Engineer: The surface our minibinder covers is a patch of helices and loops, plus a stretch near the N-terminus, on ClpS, the bacterial ATP-dependent Clp protease adapter protein.

Target: MSNEISRVKSPAVIQQKAAEKLKLPKRFKVLLLNDDYTPMDFVIIVLQKYFFKEYSQAVKIMLDVHQKGRAICGVYTRDIAETKVALVNDFAKQHEHPLLCKMEESDIN

Starting binder: SISGMSPEEVLERARRIARDYYYDYYENEDMSEEEAEELIEELLRLILDVLLEAGLSDDDIEELIDKFAKIVDNEEIRRRLMALYRRAV

This is the structural model for those sequences.
């Protein structure tokens, strides 16, 4: 049934890894850095596409990037953060923009 | 970089991502149905982005979706991810 799908049970392999991860996993801030060339609309697209921000929140973060030089786009575990950083940087390169995404260890756990 | 990853590397990345999402899902047993669905949607979208960026053939991607679904032991995940993939291409 559709509601049961949202409560997906882990396979045995994933359950073993979940038990090993009961330790507090490190979290990483994922940031966008300002530059003079990337269009503001492109930053909004990135925030909506890869960080799942609604438009109004994406605009706020984009303005923080512009005004403060950088902004946090989200906080994730290492593998998720690394993947988002890689995807964003590849996407920016494909569209020939110098936009840079990076990650930093976070104490927001 | 995601581009140029082998099918095996993509599958391992997807497994690690799913592990982290399932860990959050099971750790937060007070999660609402809506919150749980949002997590699943984020997982599927992130997995799809990896599959599309890796530069693999359509046949390789469909095989990876099938393998991923077996790892998470969930046919509905296979169905949803396949539907998302076919809509994206």
């Amino acid at each position: 049934m559709s509601n049961e799908i949202s409560r997906v049970k882990s396979p045995a392999v994933i359950q073993q890894k979940a038990a090993e991860k009961l330790k507090l996993p490190k979290r990483f801030k994922v940031l966008l850095l300002n530059d003079d060339y990337t269009p503001m609309d492109f930053v909004i697209i990135v925030l909506q596409k890869y960080f799942f921000k609604e438009y109004s929140q994406a605009v706020k973060i984009m303005l923080d990037v512009h005004q403060k030089g950088r902004a946090i786009c989200g906080v994730y575990t290492r593998d998720i953060a690394e993947t988002k950083v890689a995807l964003v940087n590849d996407f920016a390169k494909q569209h020939e923009h110098p936009l840079l995404c990076k990650m930093e260890e976070s104490d927001i756990n | 970089s995601i581009s140029g990853m082998s099918p095996e590397e993509v599958l391992e990345r997807a497994r690690r991502i799913a592990r982290d999402y399932y860990y959050d899902y099971y750790e937060n047993e007070d999660m609402s149905e809506e919150e749980a669905e949002e997590l699943i949607e984020e997982l599927l979208r992130l997995i799809l982005d990896v599959l599309l960026e890796a530069g693999l053939s359509d046949d390789d991607i469909e095989e990876l979706i099938d393998k991923f679904a077996k790892i998470v032991d969930n046919e509905e995940i296979r169905r949803r991810l396949m539907a998302l993939y076919r809509r994206a291409v």

Analyst: The binder's first two helices lie across target Ile80, Thr83, Leu87, Tyr50 and Phe52. Structures and binding changes here are all computed by a model, not measured. Each variant carries replacements in the binder and is compared with the reference, the best design so far.

Engineer: Where does Y22M/S32D/E76L land relative to the starting design?

Analyst: On par, in the prediction. Binder Tyr22 in helix 1 gives up target Ile14, Glu76 in helix 4 gives up target Ile5, and loop position 32 stays unengaged. The binder shifts, but those contacts seem dispensable. The reference stays.

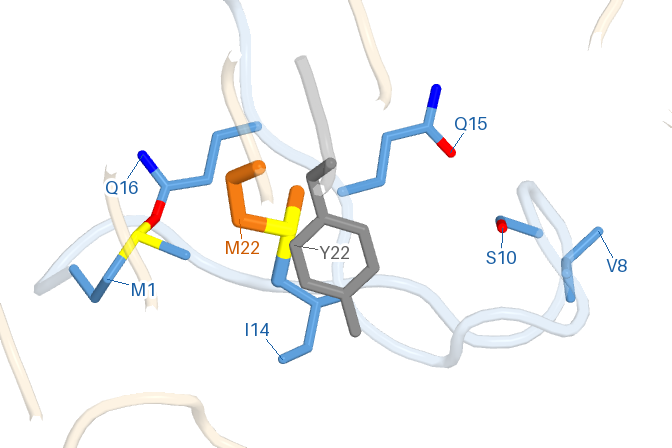
Y22M near target Val8, Ser10 and Ile14, with the old side chain gray, the new one orange and target residues blue. In every panel, a dashed line is a polar contact in that particular model; some don't hold up in repeat predictions, and the text doesn't count them.

Engineer: Does D20E/D49L/R87E disrupt association with the target?

Analyst: No, predicted association is promoted, and this becomes the reference. In helix 1, the longer Glu20 keeps the hydrogen bond to target Thr77 and adds bonds to the backbone of target Asp79 and Ile80. In helix 2, Asp49 lay against target Tyr50 and Leu87, whereas Leu49 meets target Lys49, Tyr50 and Phe52, plausibly a better match for aromatic rings. Binder position 87 makes no lasting contact. The credit can't be divided.

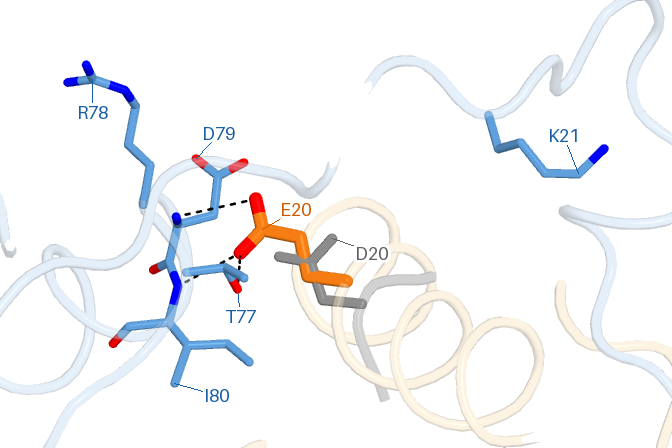
D20E beside target Thr77, Asp79 and Ile80.

Engineer: Is R13Y/Y26N/I71L bad news for binding?

Analyst: Yes, predicted binding suffers badly. In helix 1, Tyr13 keeps the hydrogen bond Arg13 made to target Thr83, but Asn26 loses the old ring's contact with target Ile14. Leu71 in helix 3 meets target Val13. The binder moves, and its Ile2 loses a backbone bond to target Asp90. No single cause stands out.

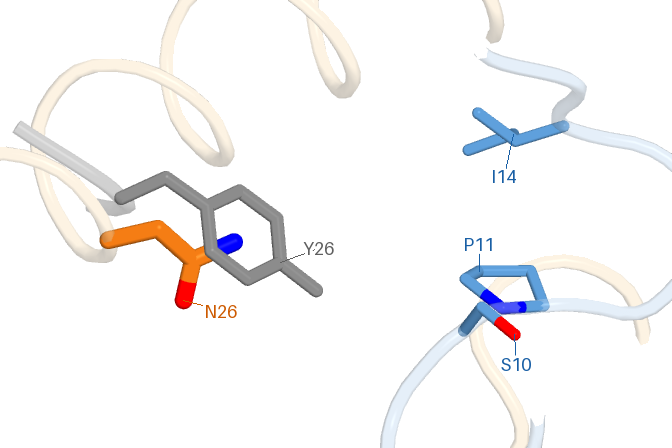
Y26N near target Ser10, Pro11 and Ile14.

Engineer: Gain, loss or no change from I17S/Y21D/E37W?

Analyst: A large predicted loss, with no reliable placement of the binder. Its Ile17 and Tyr21 in helix 1 rested on target Thr83 and Ile80, while its Glu37 was free. Small polar side chains probably leave that patch uncovered.

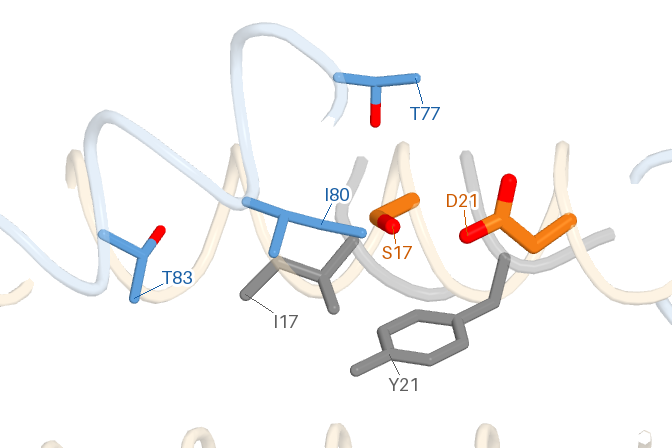
I17S and Y21D laid onto the earlier pose, by target Thr77, Ile80 and Thr83.

Engineer: Where does R15Q/Y22M/E37I land relative to the reference?

Analyst: Level with it, as modelled, so it isn't kept. Binder Arg15 only grazed target Gln16, and Tyr22 grazed target Val8 and Ser10. The binder shifts and none of the new side chains engages, but there was little to lose.

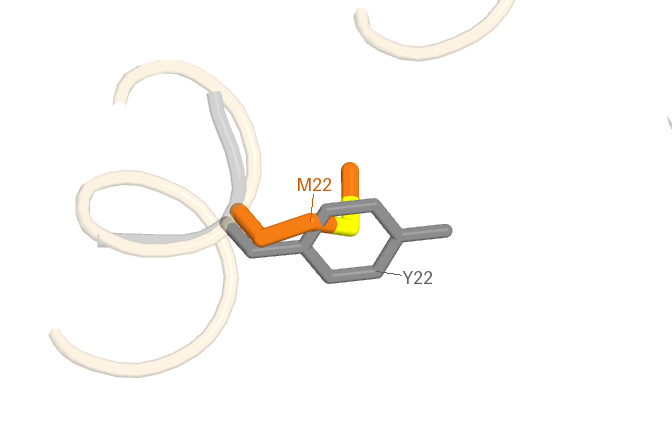
Y22M with the old binder laid onto the new pose, and no target residue close enough to draw.

Engineer: Does R15N/I17V/V50S disrupt association?

Analyst: Yes, severely: the model can't settle on a binding position. Binder Arg15 was marginal, but Ile17 lay on target Thr83, and Val50 in helix 2 brushed target Thr83 and Leu87. Shortening one and making the other polar may weaken the nonpolar core of the interface.

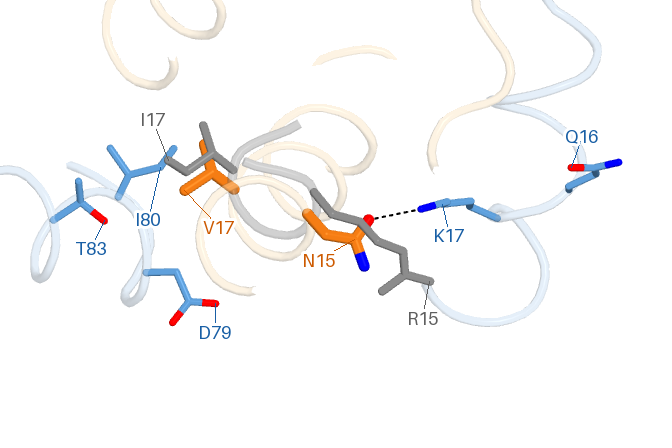
I17V and R15N near target Gln16, Ile80 and Thr83.

Engineer: Is E33I/E42L/L46M bad news?

Analyst: Yes, predicted binding falls sharply, with no dependable arrangement. All three sit in helix 2, where Glu33 was free, Glu42 touched target Phe52 and Leu46 touched target Thr83. Flexible methionine may fit less snugly than leucine, though the contacts don't identify the cause.

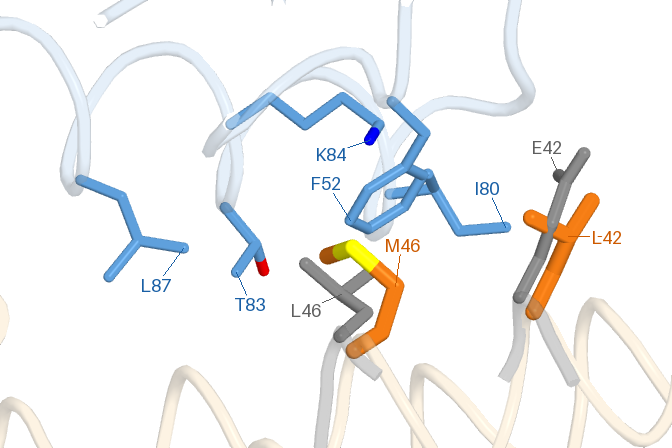
L46M and E42L near target Phe52, Thr83 and Leu87.

Engineer: Gain, loss or no change from Y26W/M31I/E53Q?

Analyst: A predicted gain, and the new reference. Gln53 in helix 2 keeps the hydrogen bond to target Tyr50 and the contact with target Leu87, then adds packing on Tyr50 and a bond to Leu87's backbone. An amide can donate hydrogen bonds as a carboxylate cannot, and it removes a negative charge near target Asp90. Trp26 trades target Ile14 for Val8 and Lys9, while loop residue Ile31 stays clear. Binder Arg19 also gains a salt bridge to target Glu20.

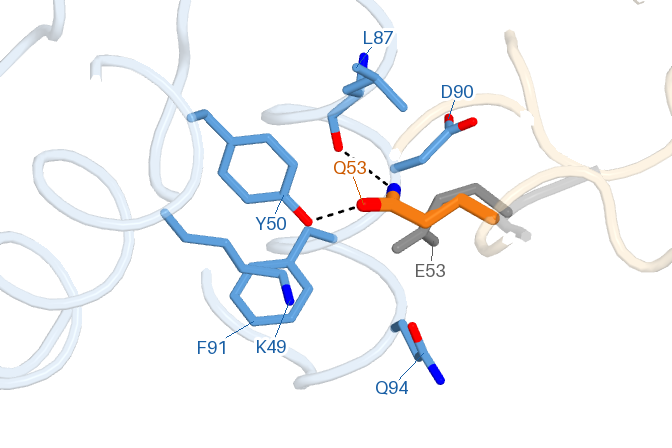
E53Q among target Tyr50, Leu87 and Asp90.

Engineer: Where does E29P/Q53F/V89Q land?

Analyst: Far below the reference, by prediction. Phe53 spreads over target Tyr50, Leu87, Asp90, Phe91 and Gln94 but forfeits both of glutamine's hydrogen bonds. Wider contact apparently doesn't compensate, although binder loop positions 29 and 89, both out of contact, could act through the fold.

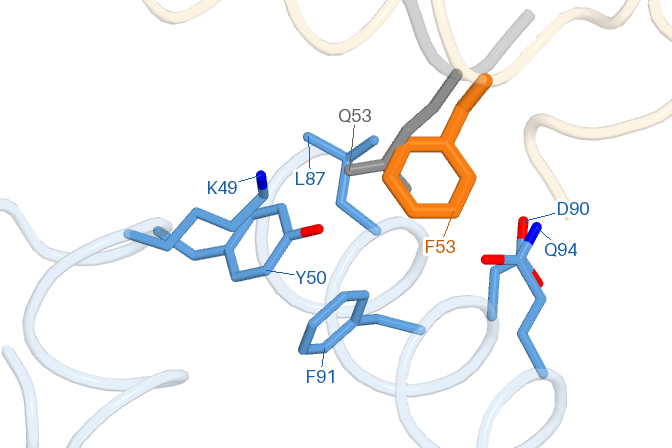
Q53F among target Tyr50, Leu87, Phe91 and Gln94.

Engineer: Does E37R/L49A/I71M disrupt association?

Analyst: No, predicted association is essentially unaffected, and the reference stands. Ala49 keeps target Tyr50 and Leu87 but lets go of Lys49 and Phe52. Arg37 gains a hydrogen bond to target Asn3, and Met71 trades a backbone bond to target Ser10 for contact with Val13. Alanine seems tolerable, unless the others offset it.

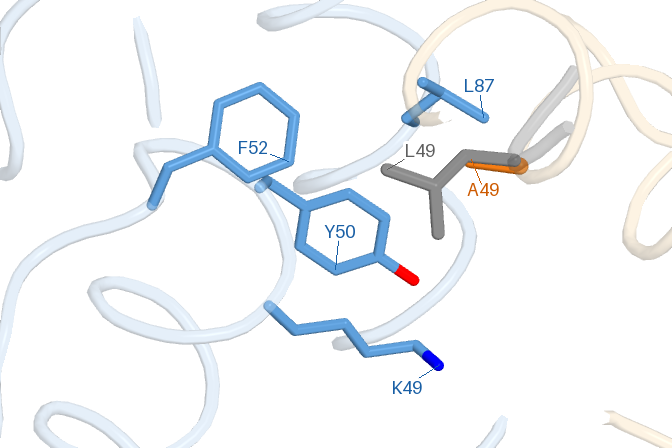
L49A facing target Lys49, Tyr50, Phe52 and Leu87.

Engineer: Is W26Y/S32D/N74D bad news?

Analyst: No, the prediction is neutral, so nothing carries forward. Tyr26 keeps target Val8 and swaps Lys9 for Ile14 and Lys17, while the two binder loop positions contribute little. Either ring appears to serve, which suggests tryptophan wasn't the main source of the earlier gain.

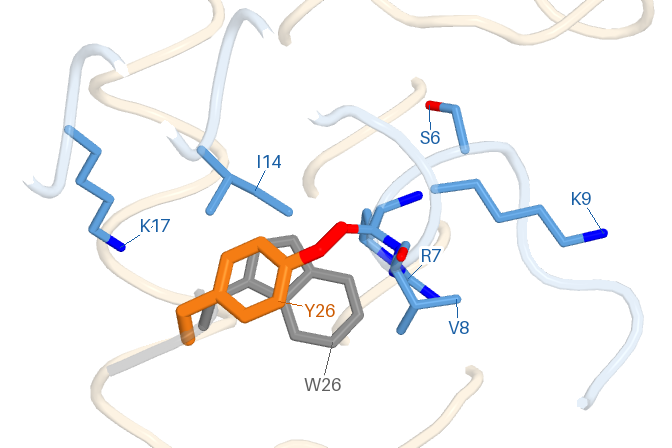
W26Y near target Val8, Lys9, Ile14 and Lys17.

Engineer: Gain, loss or no change from R13W/E37R/D73E?

Analyst: A steep computed loss. Trp13 still hydrogen-bonds to target Thr83 and adds packing there, Arg37 is free, and loop residue Glu73 loses a faint touch on target Ser10 and Pro11. These contacts don't explain the drop, though arginine's charge may matter near target Asp79 and Glu82.

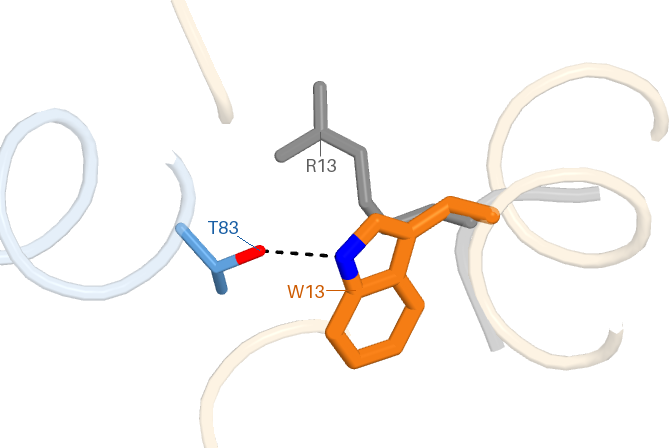
R13W by target Thr83, with the old binder laid onto the new pose.

Engineer: Where does R15Y/V50A/D73S land?

Analyst: The model puts it far below the reference. Ala50 hardly reaches target Leu87, which valine rested against. Tyr15 skims target Glu4 and Ser73 is free. The binder shifts, losing polar links to target Glu20, Asp79 and Asp90, perhaps because the smaller side chain supports helix 2 poorly.

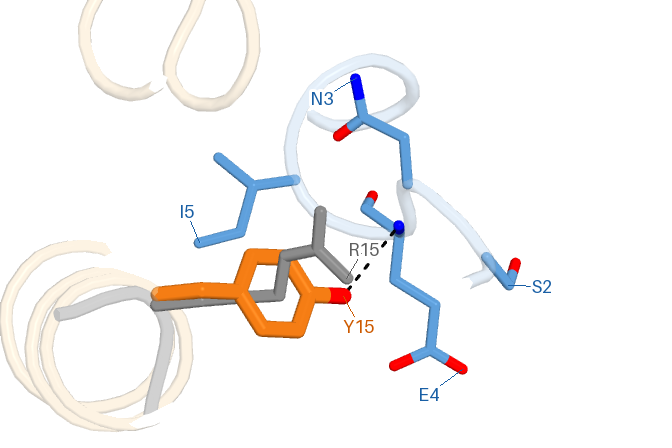
R15Y near target Asn3, Glu4 and Ile5, with the old binder laid onto the new pose.

Engineer: Does S3R/Y25F/L49P disrupt association?

Analyst: Yes, predicted association drops steeply and the placement becomes uncertain. Binder Ser3 made a backbone bond to target Asp90, and Tyr25 was free. Proline replaces the leucine lying on target Lys49, Tyr50, Phe52 and Leu87 and, lacking a backbone NH, probably distorts helix 2.

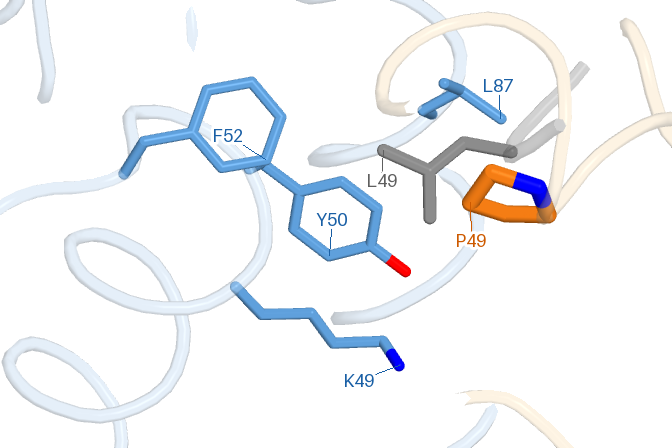
L49P by target Tyr50, Phe52 and Leu87.

Engineer: Is I17Q/S32V/V50A bad news?

Analyst: Yes, predicted binding is much weaker, with no trustworthy complex. Binder position 32 was out of contact, but Ile17 and Val50 covered target Thr83 and Leu87. Altering them together again suggests that this area needs nonpolar bulk.

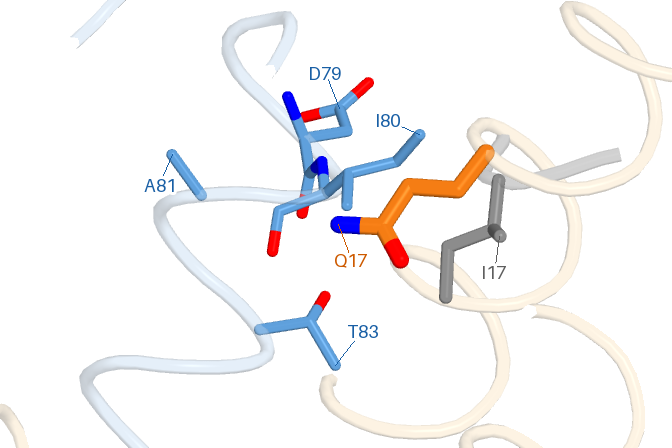
I17Q laid onto the earlier pose, near target Ile80 and Thr83.

Engineer: Gain, loss or no change from R13S/E37L/E76Q?

Analyst: A heavy loss in the model, which can't place the binder reliably. Of these binder residues only Arg13 held the target, through Thr83. Serine lacks both its reach and its charge, making that replacement the likeliest cause.

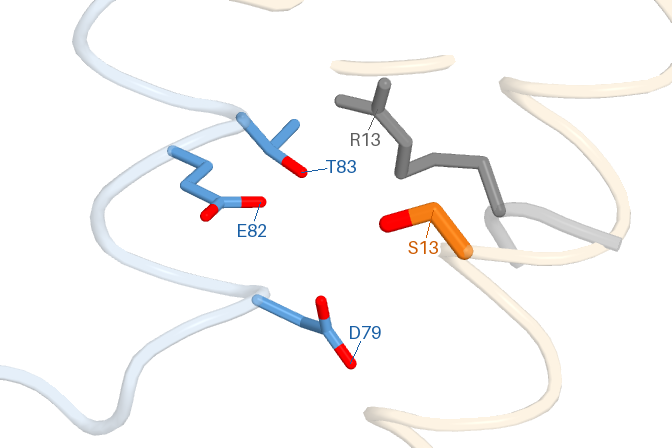
R13S laid onto the earlier pose, near target Asp79, Glu82 and Thr83.

Engineer: Where does S6T/R19K/W26Y land?

Analyst: About even, as computed, so the reference holds. Lys19 in helix 1 loses arginine's salt bridge to target Glu20 and only skims target Gln16. Tyr26 makes no lasting contact this time, nor does loop residue Thr6. This edge of the interface looks forgiving.

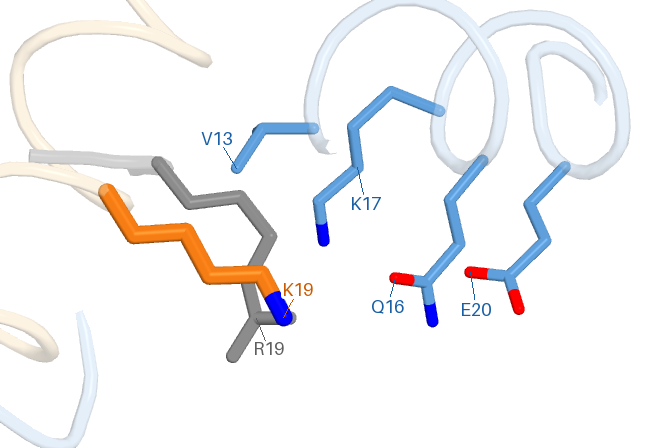
R19K near target Gln16 and Glu20.

Engineer: Does R13Y/L49D/I77A disrupt association?

Analyst: Yes, the predicted disruption is large, leaving no credible arrangement. The binder loses Arg13, its link to target Thr83, and returns a charge to the aromatic patch at target Tyr50 and Phe52. Its Ile77 in helix 4 was out of contact. The starting design docks with Asp49, so that replacement alone is an unlikely explanation.

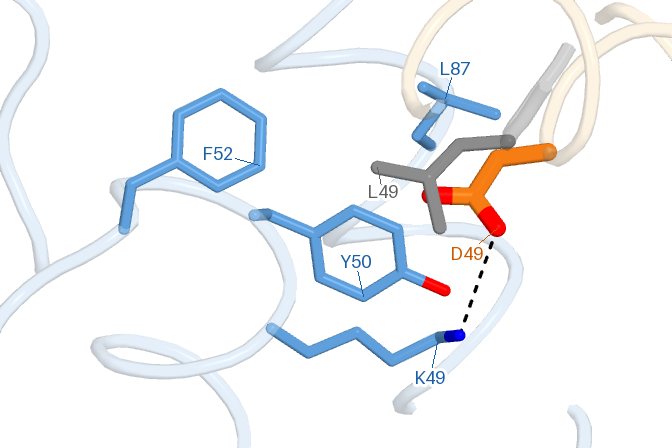
L49D facing target Tyr50, Phe52 and Leu87.

Engineer: Is S1D/R45E/L49Y bad news?

Analyst: Yes, predicted binding suffers greatly, and the binder's position is unresolved. Its Ser1 brushed target Asp90, which an aspartate could repel. Its Arg45 lay on target Phe52, and glutamate probably suits that ring less well. Tyrosine may also crowd the space Leu49 filled.

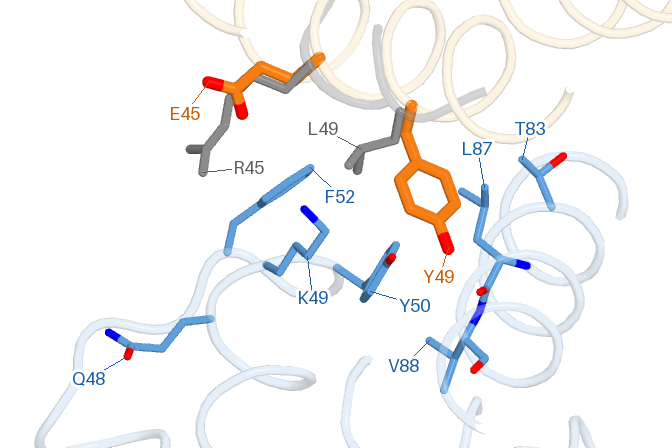
L49Y and R45E laid onto the earlier pose, near target Tyr50, Phe52 and Leu87.

Engineer: Which design comes out best overall?

Analyst: The one combining D20E/D49L/R87E with Y26W/M31I/E53Q. It is predicted to bind better than the start, with a confidently modelled interface.

Its sequence: SISGMSPEEVLERARRIAREYYYDYWENEDISEEEAEELIEELLRLILLVLLQAGLSDDDIEELIDKFAKIVDNEEIRRRLMALYREAV

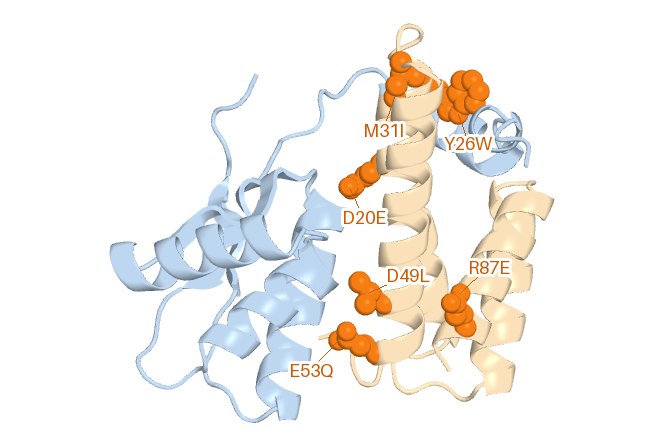
The final complex, with the target pale blue, the binder pale orange and side chains that differ from the start as orange spheres.

Engineer: So what does this target want from a binder?

Analyst: The predictions favor nonpolar cover over target Ile80, Thr83 and Leu87, supplied by binder Ile17, Tyr21, Leu46 and Val50. Binder position 49 suits leucine, or possibly alanine, facing target Tyr50 and Phe52, with Glu42 and Arg45 alongside. Around that core they favor polar side chains with reach: Arg13 for target Thr83, Glu20 for target Thr77 and the nearby backbone, and Gln53 for target Tyr50 and the Leu87 backbone. Binder positions 19, 22 and 26 appear more permissive.

Replacements always come in groups, so individual effects remain inferences. Still, the predictions argue against replacing binder Arg13, shrinking Ile17 or Val50 or making them polar, putting proline or tyrosine at position 49, and trading the hydrogen bonds of Gln53 for aromatic bulk.